# Nanobody mutations against a Fusarium Y3-like protein

The target is the glycan binding protein Y3-like domain-containing protein from Fusarium.

Target sequence: MYFATTFASLVVLAGSAAAGCHGSGITWPGGYHVFVAEAENECRRGRFTGTFGPNEEKYACVQYGNGVKLEFRVKNQNGGASFDLNDDDCLKELRKDIEGCPRGGNHQQSGWYFSADPNEGRC

Starting nanobody, numbered sequentially along the chain: QVQLQESGGGLVQAGGSLRLSCAASGSIGIIDTMGWYRQAPGKEREFVAGIRLDGRAAYADSVKGRFTISRDNDTVYLQMNSLKPEDTAVYYCAAYVLLGGTDYSYEVYWGQGTQVTVSS

Structure prediction before any mutation:
Amino acid sequence: MYFATTFASLVVLAGSAAAGCHGSGITWPGGYHVFVAEAENECRRGRFTGTFGPNEEKYACVQYGNGVKLEFRVKNQNGGASFDLNDDDCLKELRKDIEGCPRGGNHQQSGWYFSADPNEGRC
Amino acid sequence: QVQLQESGGGLVQAGGSLRLSCAASGSIGIIDTMGWYRQAPGKEREFVAGIRLDGRAAYADSVKGRFTISRDNDTVYLQMNSLKPEDTAVYYCAAYVLLGGTDYSYEVYWGQGTQVTVSS
Repeated sequence: MYFATTFASLVVLAGSAAAGCHGSGITWPGGYHVFVAEAENECRRGRFTGTFGPNEEKYACVQYGNGVKLEFRVKNQNGGASFDLNDDDCLKELRKDIEGCPRGGNHQQSGWYFSADPNEGRC
Repeated sequence: QVQLQESGGGLVQAGGSLRLSCAASGSIGIIDTMGWYRQAPGKEREFVAGIRLDGRAAYADSVKGRFTISRDNDTVYLQMNSLKPEDTAVYYCAAYVLLGGTDYSYEVYWGQGTQVTVSS
């Protein structure tokens, strides 16, 4: 009820210099606030926190009833070491790709990769 | 499809308590997480509390120590104590149903909301 949105197909463009915002594709259906709350849920439930091995990527996909999905990715990009990610850092970084990027985005921070991307389709 | 029905909202004086309930029905599948979100007039929806199938709970900082989430199968409860005027909002139940037997893909369902009003 609170959240009901429908949007068309996406196209991901590789941005040169990208601070990671996608230049095309769907926008956050109904605005970004529900998706920030979704990122918080993923981080606090432990999906993207705790220990990541070398090059380990963790993924989550949330399906909405209107044919839109939200995909999250978090990766430790260090190929030689394990690192921990806590809830607050997880949320802080994923928020950048949601609040700072109207069509979703990704970025790298201190050897980590973060991505939050709204897409049409099913998980 | 999953339907969520909230109940237990209402008007209460500051310092009072309310208990919200939300029951899931329909073709449910496995609900990994149930939770509560709220939206005050003119403000953004925010996370309040969530509880996983394994019983692990999480809370927004603004409600820690005052609110307690609990779960019995496909019904979630939110015990709200020491209520403040700032807690006035529509409270929405959410259920996250696993897809394809994974622990990383799920579909989210929302209730229609229940009004909580805390008078000073």

Every structure and binding outcome here is a computed prediction, and none has been measured.

## Leucine in place of Glu107

What does leucine do at this position in the binder's CDR3 loop?

Prediction: The mutation is expected to be harmful, and the starting design remains the current lead. Glu107 rests against target Gln63 and forms a salt bridge with target Arg122. With leucine, no reliable binding pose emerges, plausibly because an uncharged side chain cannot pair with the arginine.

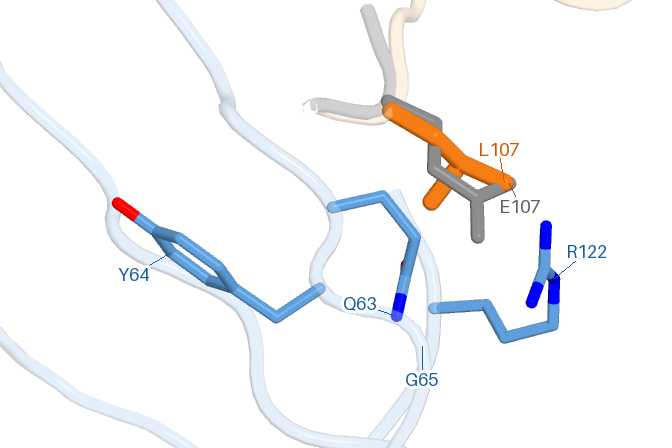
Leucine in place of Glu107, overlaid on the lead's pose near target Gln63 and Arg122, with the old side chain gray, the new one orange and target residues blue. Here and below, any dashes link polar atoms that lie close in one sampled model; the text follows the consensus of the predictions, so the two can differ.

## Proline in place of Ala57

How does a proline in CDR2 affect the design?

Prediction: Proline is predicted to be very helpful, and this design becomes the current lead. Neither residue keeps a lasting contact with the target. Elsewhere, binder Asp61 gains a salt bridge with target Arg44, though it also nears the similarly charged target Asp88. Proline restricts the backbone, so it may help indirectly by settling the loop.

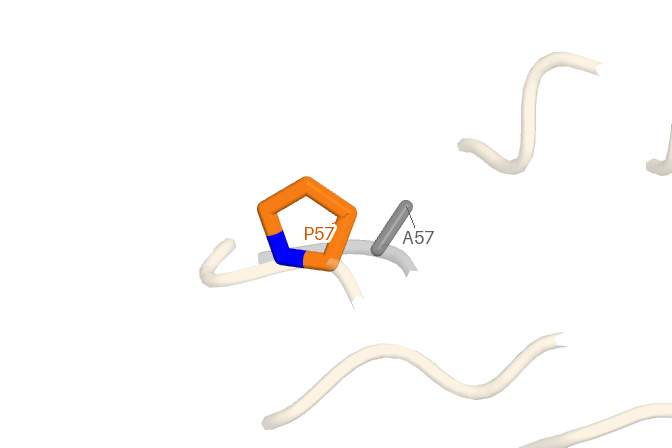
Proline in place of Ala57, with no target residue near enough to show.

## Alanine in place of Ser105

What follows from removing this CDR3 hydroxyl?

Prediction: The change is predicted to be harmful. Both side chains only graze target Cys61 and Cys123. However, binder Phe47 loses contact with target Asn41, and binder Asp61 loses its salt bridge to target Arg44. The hydroxyl may help position the loop.

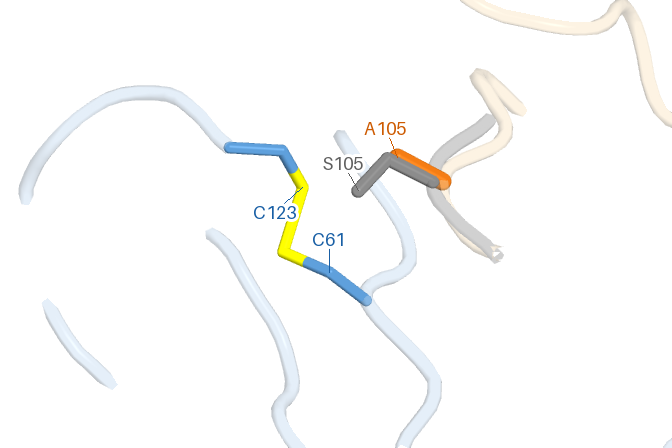
Alanine in place of Ser105, beside target Cys61 and Cys123.

## Tyrosine in place of Thr33

How does an aromatic ring fare here in CDR1?

Prediction: Tyrosine is expected to be very harmful. Thr33 hydrogen-bonds to target Arg45, whereas the tyrosine design has no dependable pose. Both residues carry a hydroxyl, but tyrosine holds it much farther out, on a ring that probably crowds the site.

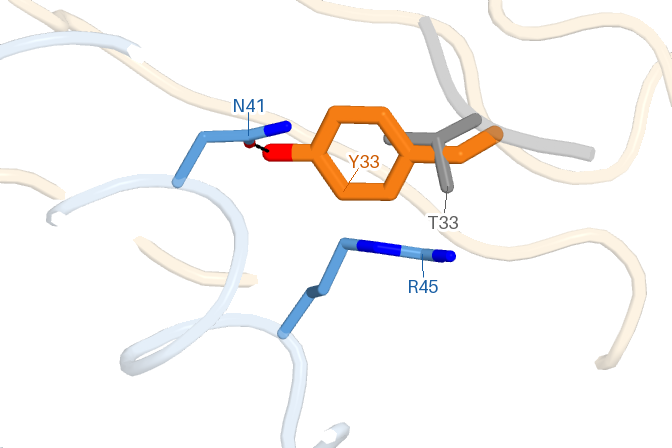
Tyrosine in place of Thr33, near target Asn41 and Arg45.

## Glycine in place of Ala58

What happens when this CDR2 residue loses its methyl group?

Prediction: Removing it is predicted to be helpful, so Gly58 joins Pro57 in the current lead. Alanine sits against target Arg44, which glycine only brushes, while binder Thr33 now nestles against target Arg45. The extra room or backbone freedom may let the binder settle around these arginines.

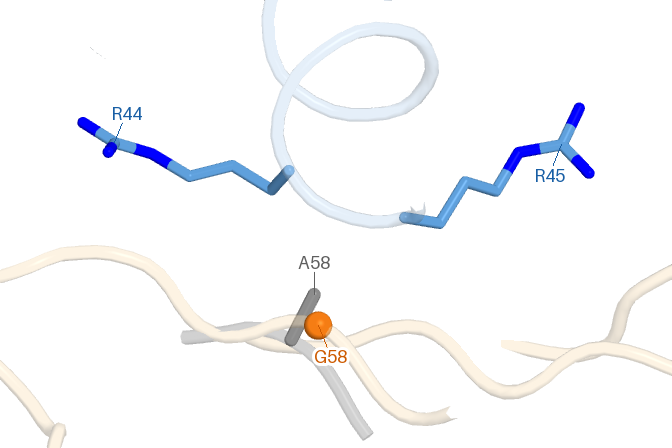
Glycine in place of Ala58, beside target Arg44 and Arg45.

## Glutamine in place of Val108

What is the effect of a polar side chain at this CDR3 position?

Prediction: A very harmful effect is expected. Val108 lies against target Val62 and Tyr64, and its backbone hydrogen-bonds to that of target Gln63. Glutamine leaves the pose uncertain. Valine's compact, nonpolar shape suits strand pairing, and a longer, polar side chain probably fits this patch poorly.

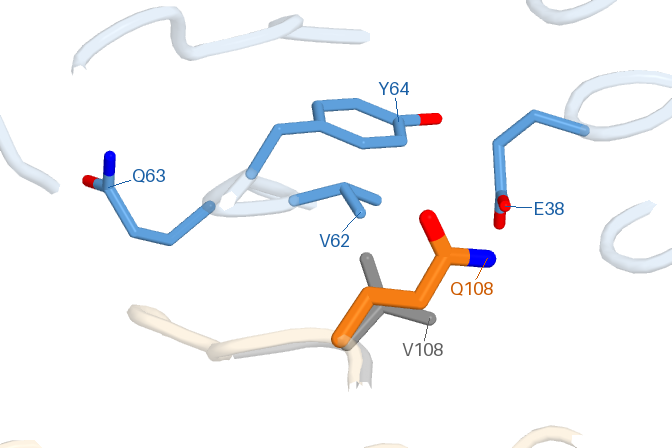
Glutamine in place of Val108, overlaid on the lead's pose near target Val62, Gln63 and Tyr64.

## Phenylalanine in place of Leu99

Does exchanging one hydrophobic CDR3 residue for another matter?

Prediction: The exchange is predicted to be harmless, with no real gain, so the current lead keeps leucine. Phenylalanine retains leucine's contact with target Gln63 and also reaches target Cys123, while binder Tyr96 gains contact with target Val62. Added contacts need not improve a design.

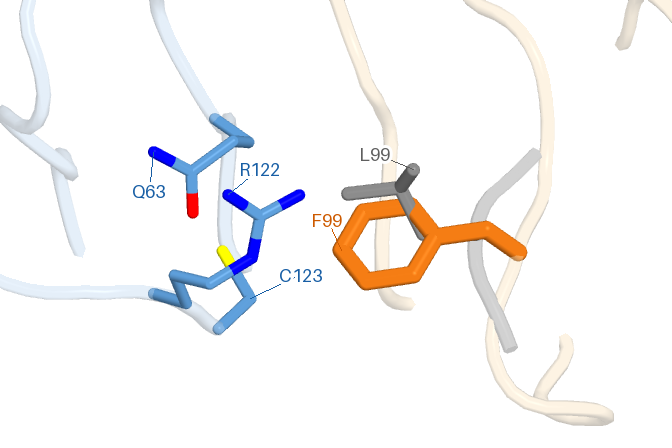
Phenylalanine in place of Leu99, near target Gln63, Arg122 and Cys123.

## Leucine in place of Gly58

How does the design respond to a branched side chain here in CDR2?

Prediction: This mutation is predicted to be very harmful. Glycine just skims target Arg44, and with leucine the binder finds no convincing pose. A bulky, nonpolar group may be hard to accommodate against this polar face of the target's helix.

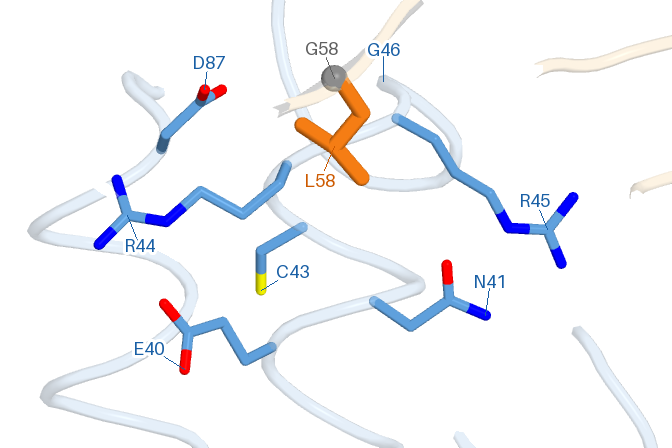
Leucine in place of Gly58, overlaid on the lead's pose near target Asn41, Arg44 and Arg45.

## Isoleucine in place of Ser105

What does a larger, nonpolar residue do at this CDR3 site?

Prediction: Isoleucine is expected to be harmful. It presses against target Cys61 and Cys123, which serine only grazes, so the contacts do not explain the setback. Since alanine also fares worse, serine's hydroxyl may matter more than filling the space.

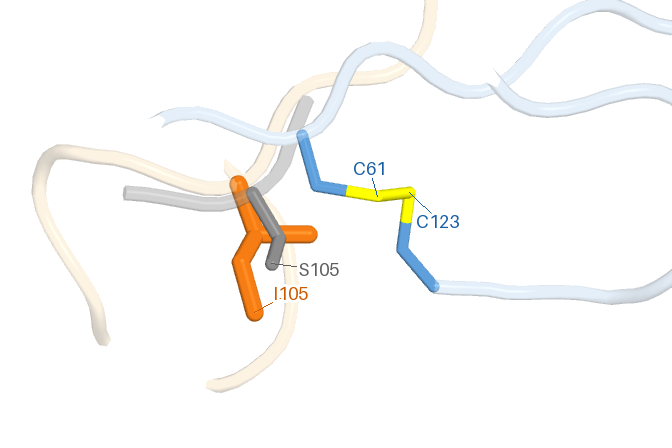
Isoleucine in place of Ser105, beside target Cys61 and Cys123.

## Tryptophan in place of Gly58

What comes of putting the largest side chain at this CDR2 position?

Prediction: The result is predicted to be harmful, though less so than with leucine. Tryptophan lies against target Arg44 and Arg45 and hydrogen-bonds to target Asn41. Binder Arg56 gains a hydrogen bond to the Arg45 backbone, but binder Thr33 no longer nestles against Arg45. The new contacts may partly offset the cost of giving up glycine.

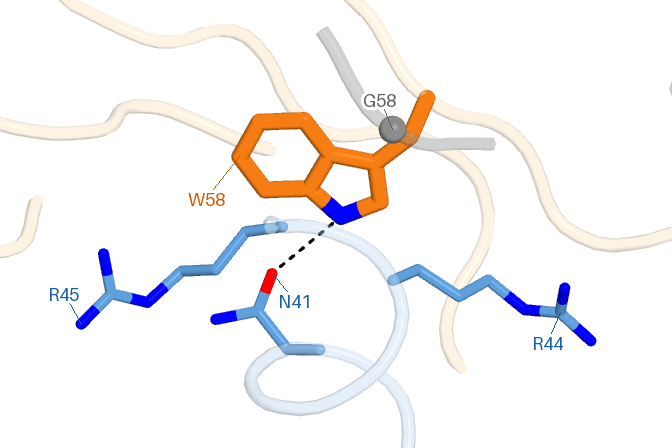
Tryptophan in place of Gly58, beside target Asn41, Arg44 and Arg45.

## Phenylalanine in place of Glu107

How does an aromatic ring compare with this CDR3 carboxylate?

Prediction: The ring is expected to be very harmful. Glutamate touches target Gln63 and pairs with target Arg122, while phenylalanine yields no trustworthy pose. Together with the leucine design, this suggests that hydrophobic bulk cannot replace the salt bridge.

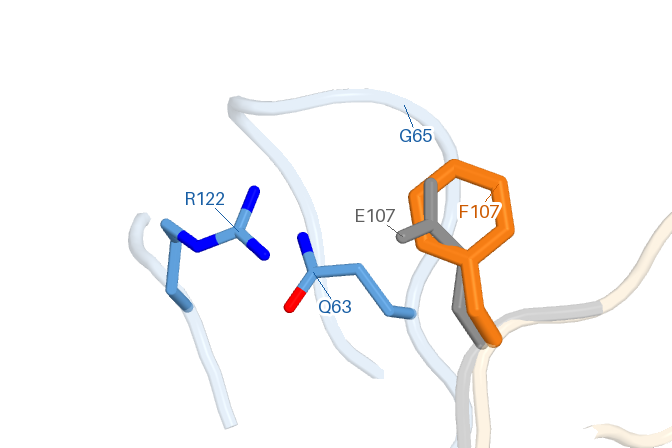
Phenylalanine in place of Glu107, near target Gln63 and Arg122.

## Glutamate in place of Tyr106

What does a negative charge do here in CDR3?

Prediction: Glutamate is predicted to be very harmful. The backbone of Tyr106 hydrogen-bonds to the backbones of target Cys61 and Gln63, yet the mutant has no reliable pose. Losing the ring may unsettle this pairing, and nearby target Glu42 could repel the new charge.

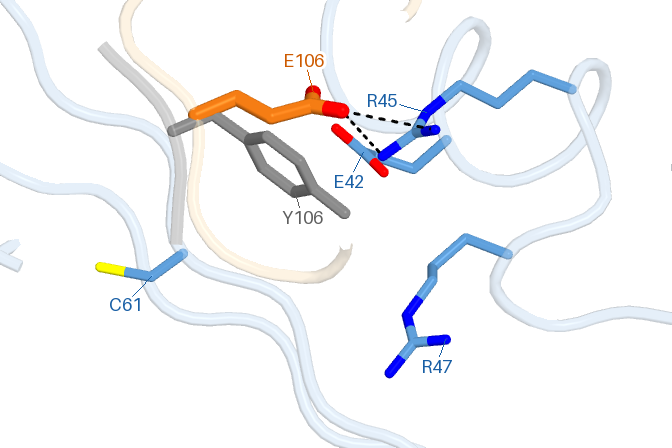
Glutamate in place of Tyr106, near target Glu42, Arg45 and Cys61.

## Serine in place of Thr33

What happens when this CDR1 residue keeps its hydroxyl but loses a methyl?

Prediction: Serine is predicted to be helpful, and it joins Pro57 and Gly58 in the current lead. Like threonine, it hydrogen-bonds to target Arg45 and rests against it, so the contacts do not account for the gain. Given the tyrosine result, a tight site that favors a small residue is plausible.

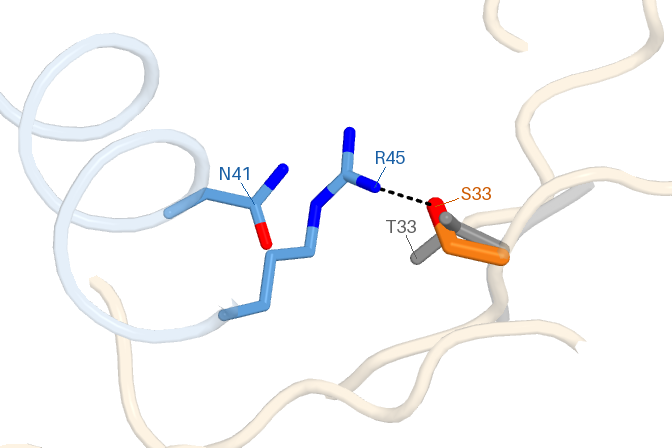
Serine in place of Thr33, near target Asn41 and Arg45.

## Glutamine in place of Tyr106

How does a neutral amide fare at this CDR3 position?

Prediction: This mutation is expected to be very harmful. In the current lead, Tyr106 hydrogen-bonds to target Glu42 and lies against Glu42 and Val62, alongside its backbone pairing. Glutamine gives no credible pose. Because it is uncharged, repulsion alone is unlikely to explain the glutamate result, and the missing ring is the likelier shared cause.

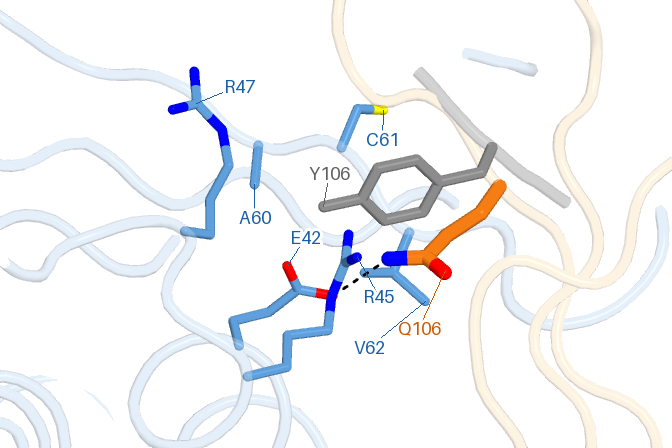
Glutamine in place of Tyr106, near target Glu42, Cys61 and Val62.

## Arginine in place of Tyr106

And what does a positive charge do at the same position?

Prediction: Arginine is predicted to be harmful, though less so than glutamate or glutamine. It keeps the backbone bonds to target Cys61 and Gln63 but loses tyrosine's contacts with Glu42 and Val62. Binder Ser33 also releases target Arg45, and binder Asp61 loses its salt bridge to target Arg44. Even a charge complementary to Glu42 seems unable to replace tyrosine.

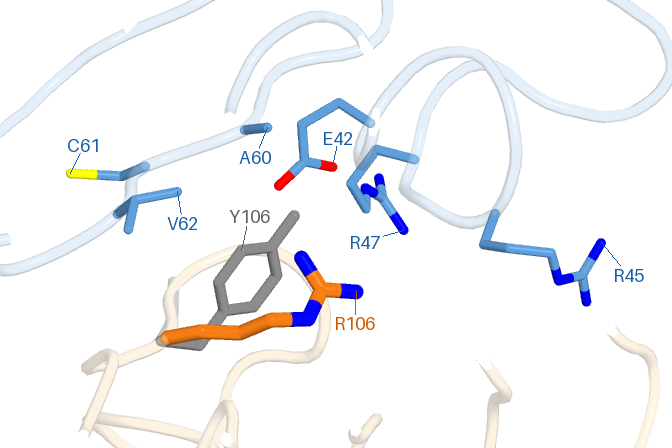
Arginine in place of Tyr106, near target Glu42, Arg45 and Val62.

## Isoleucine in place of Asp103

What follows from making this CDR3 residue hydrophobic?

Prediction: The change is expected to be very harmful. Both residues make only glancing contact with target Arg47, and binder Glu44 even gains a hydrogen bond to target His33. These contacts leave the loss unexplained, though aspartate may support the loop's shape or attract the arginine from a distance.

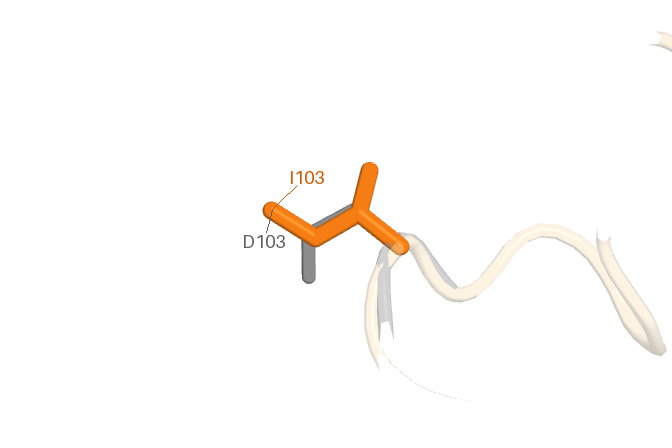
Isoleucine in place of Asp103, with no target residue near enough to show.

## The final design

The best design carries serine in place of Thr33, proline in place of Ala57 and glycine in place of Ala58. It is predicted to bind far better than the starting nanobody, and its interface is modelled with confidence.

Final sequence: QVQLQESGGGLVQAGGSLRLSCAASGSIGIIDSMGWYRQAPGKEREFVAGIRLDGRPGYADSVKGRFTISRDNDTVYLQMNSLKPEDTAVYYCAAYVLLGGTDYSYEVYWGQGTQVTVSS

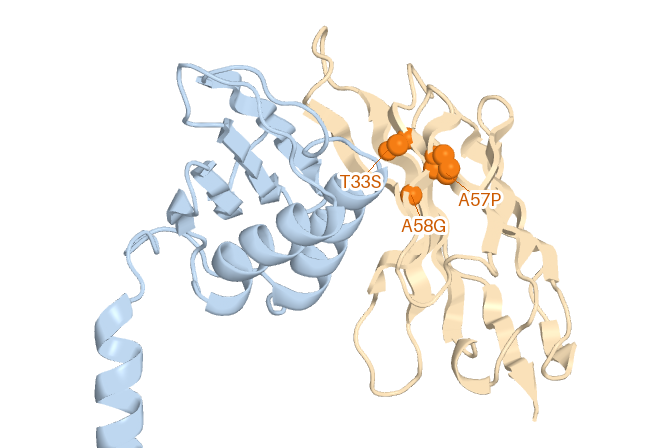
The final complex, with the target pale blue, the binder pale orange and the side chains that differ from the start as orange spheres.

## What this target wants from a binder

The predictions favor a CDR3 that pairs backbone to backbone with the target strand at Cys61 and Gln63, through binder Tyr104, Tyr106 and Val108. Position 106 prefers tyrosine, which reaches target Glu42 and Val62. Position 107 prefers a negative charge for target Arg122, and 108 a compact, nonpolar residue against target Val62 and Tyr64.

Along the target's helix, the predictions favor a small hydroxyl at binder position 33 for target Arg45, with proline at 57 and glycine at 58. Binder Asp32 and Asp61 form salt bridges with target Arg45 and Arg44, respectively, while binder Tyr37, Phe47 and Tyr96 rest on the same helix. None of these supporting residues is tested by mutation.

The models argue against bulk at binder positions 33 and 58, nonpolar replacements for Asp103, Ser105 or Glu107, and flexible polar side chains at 106 or 108. Position 99 accepts leucine or phenylalanine. Against this target, small changes that preserve the polar contacts are predicted to serve better than added hydrophobic surface.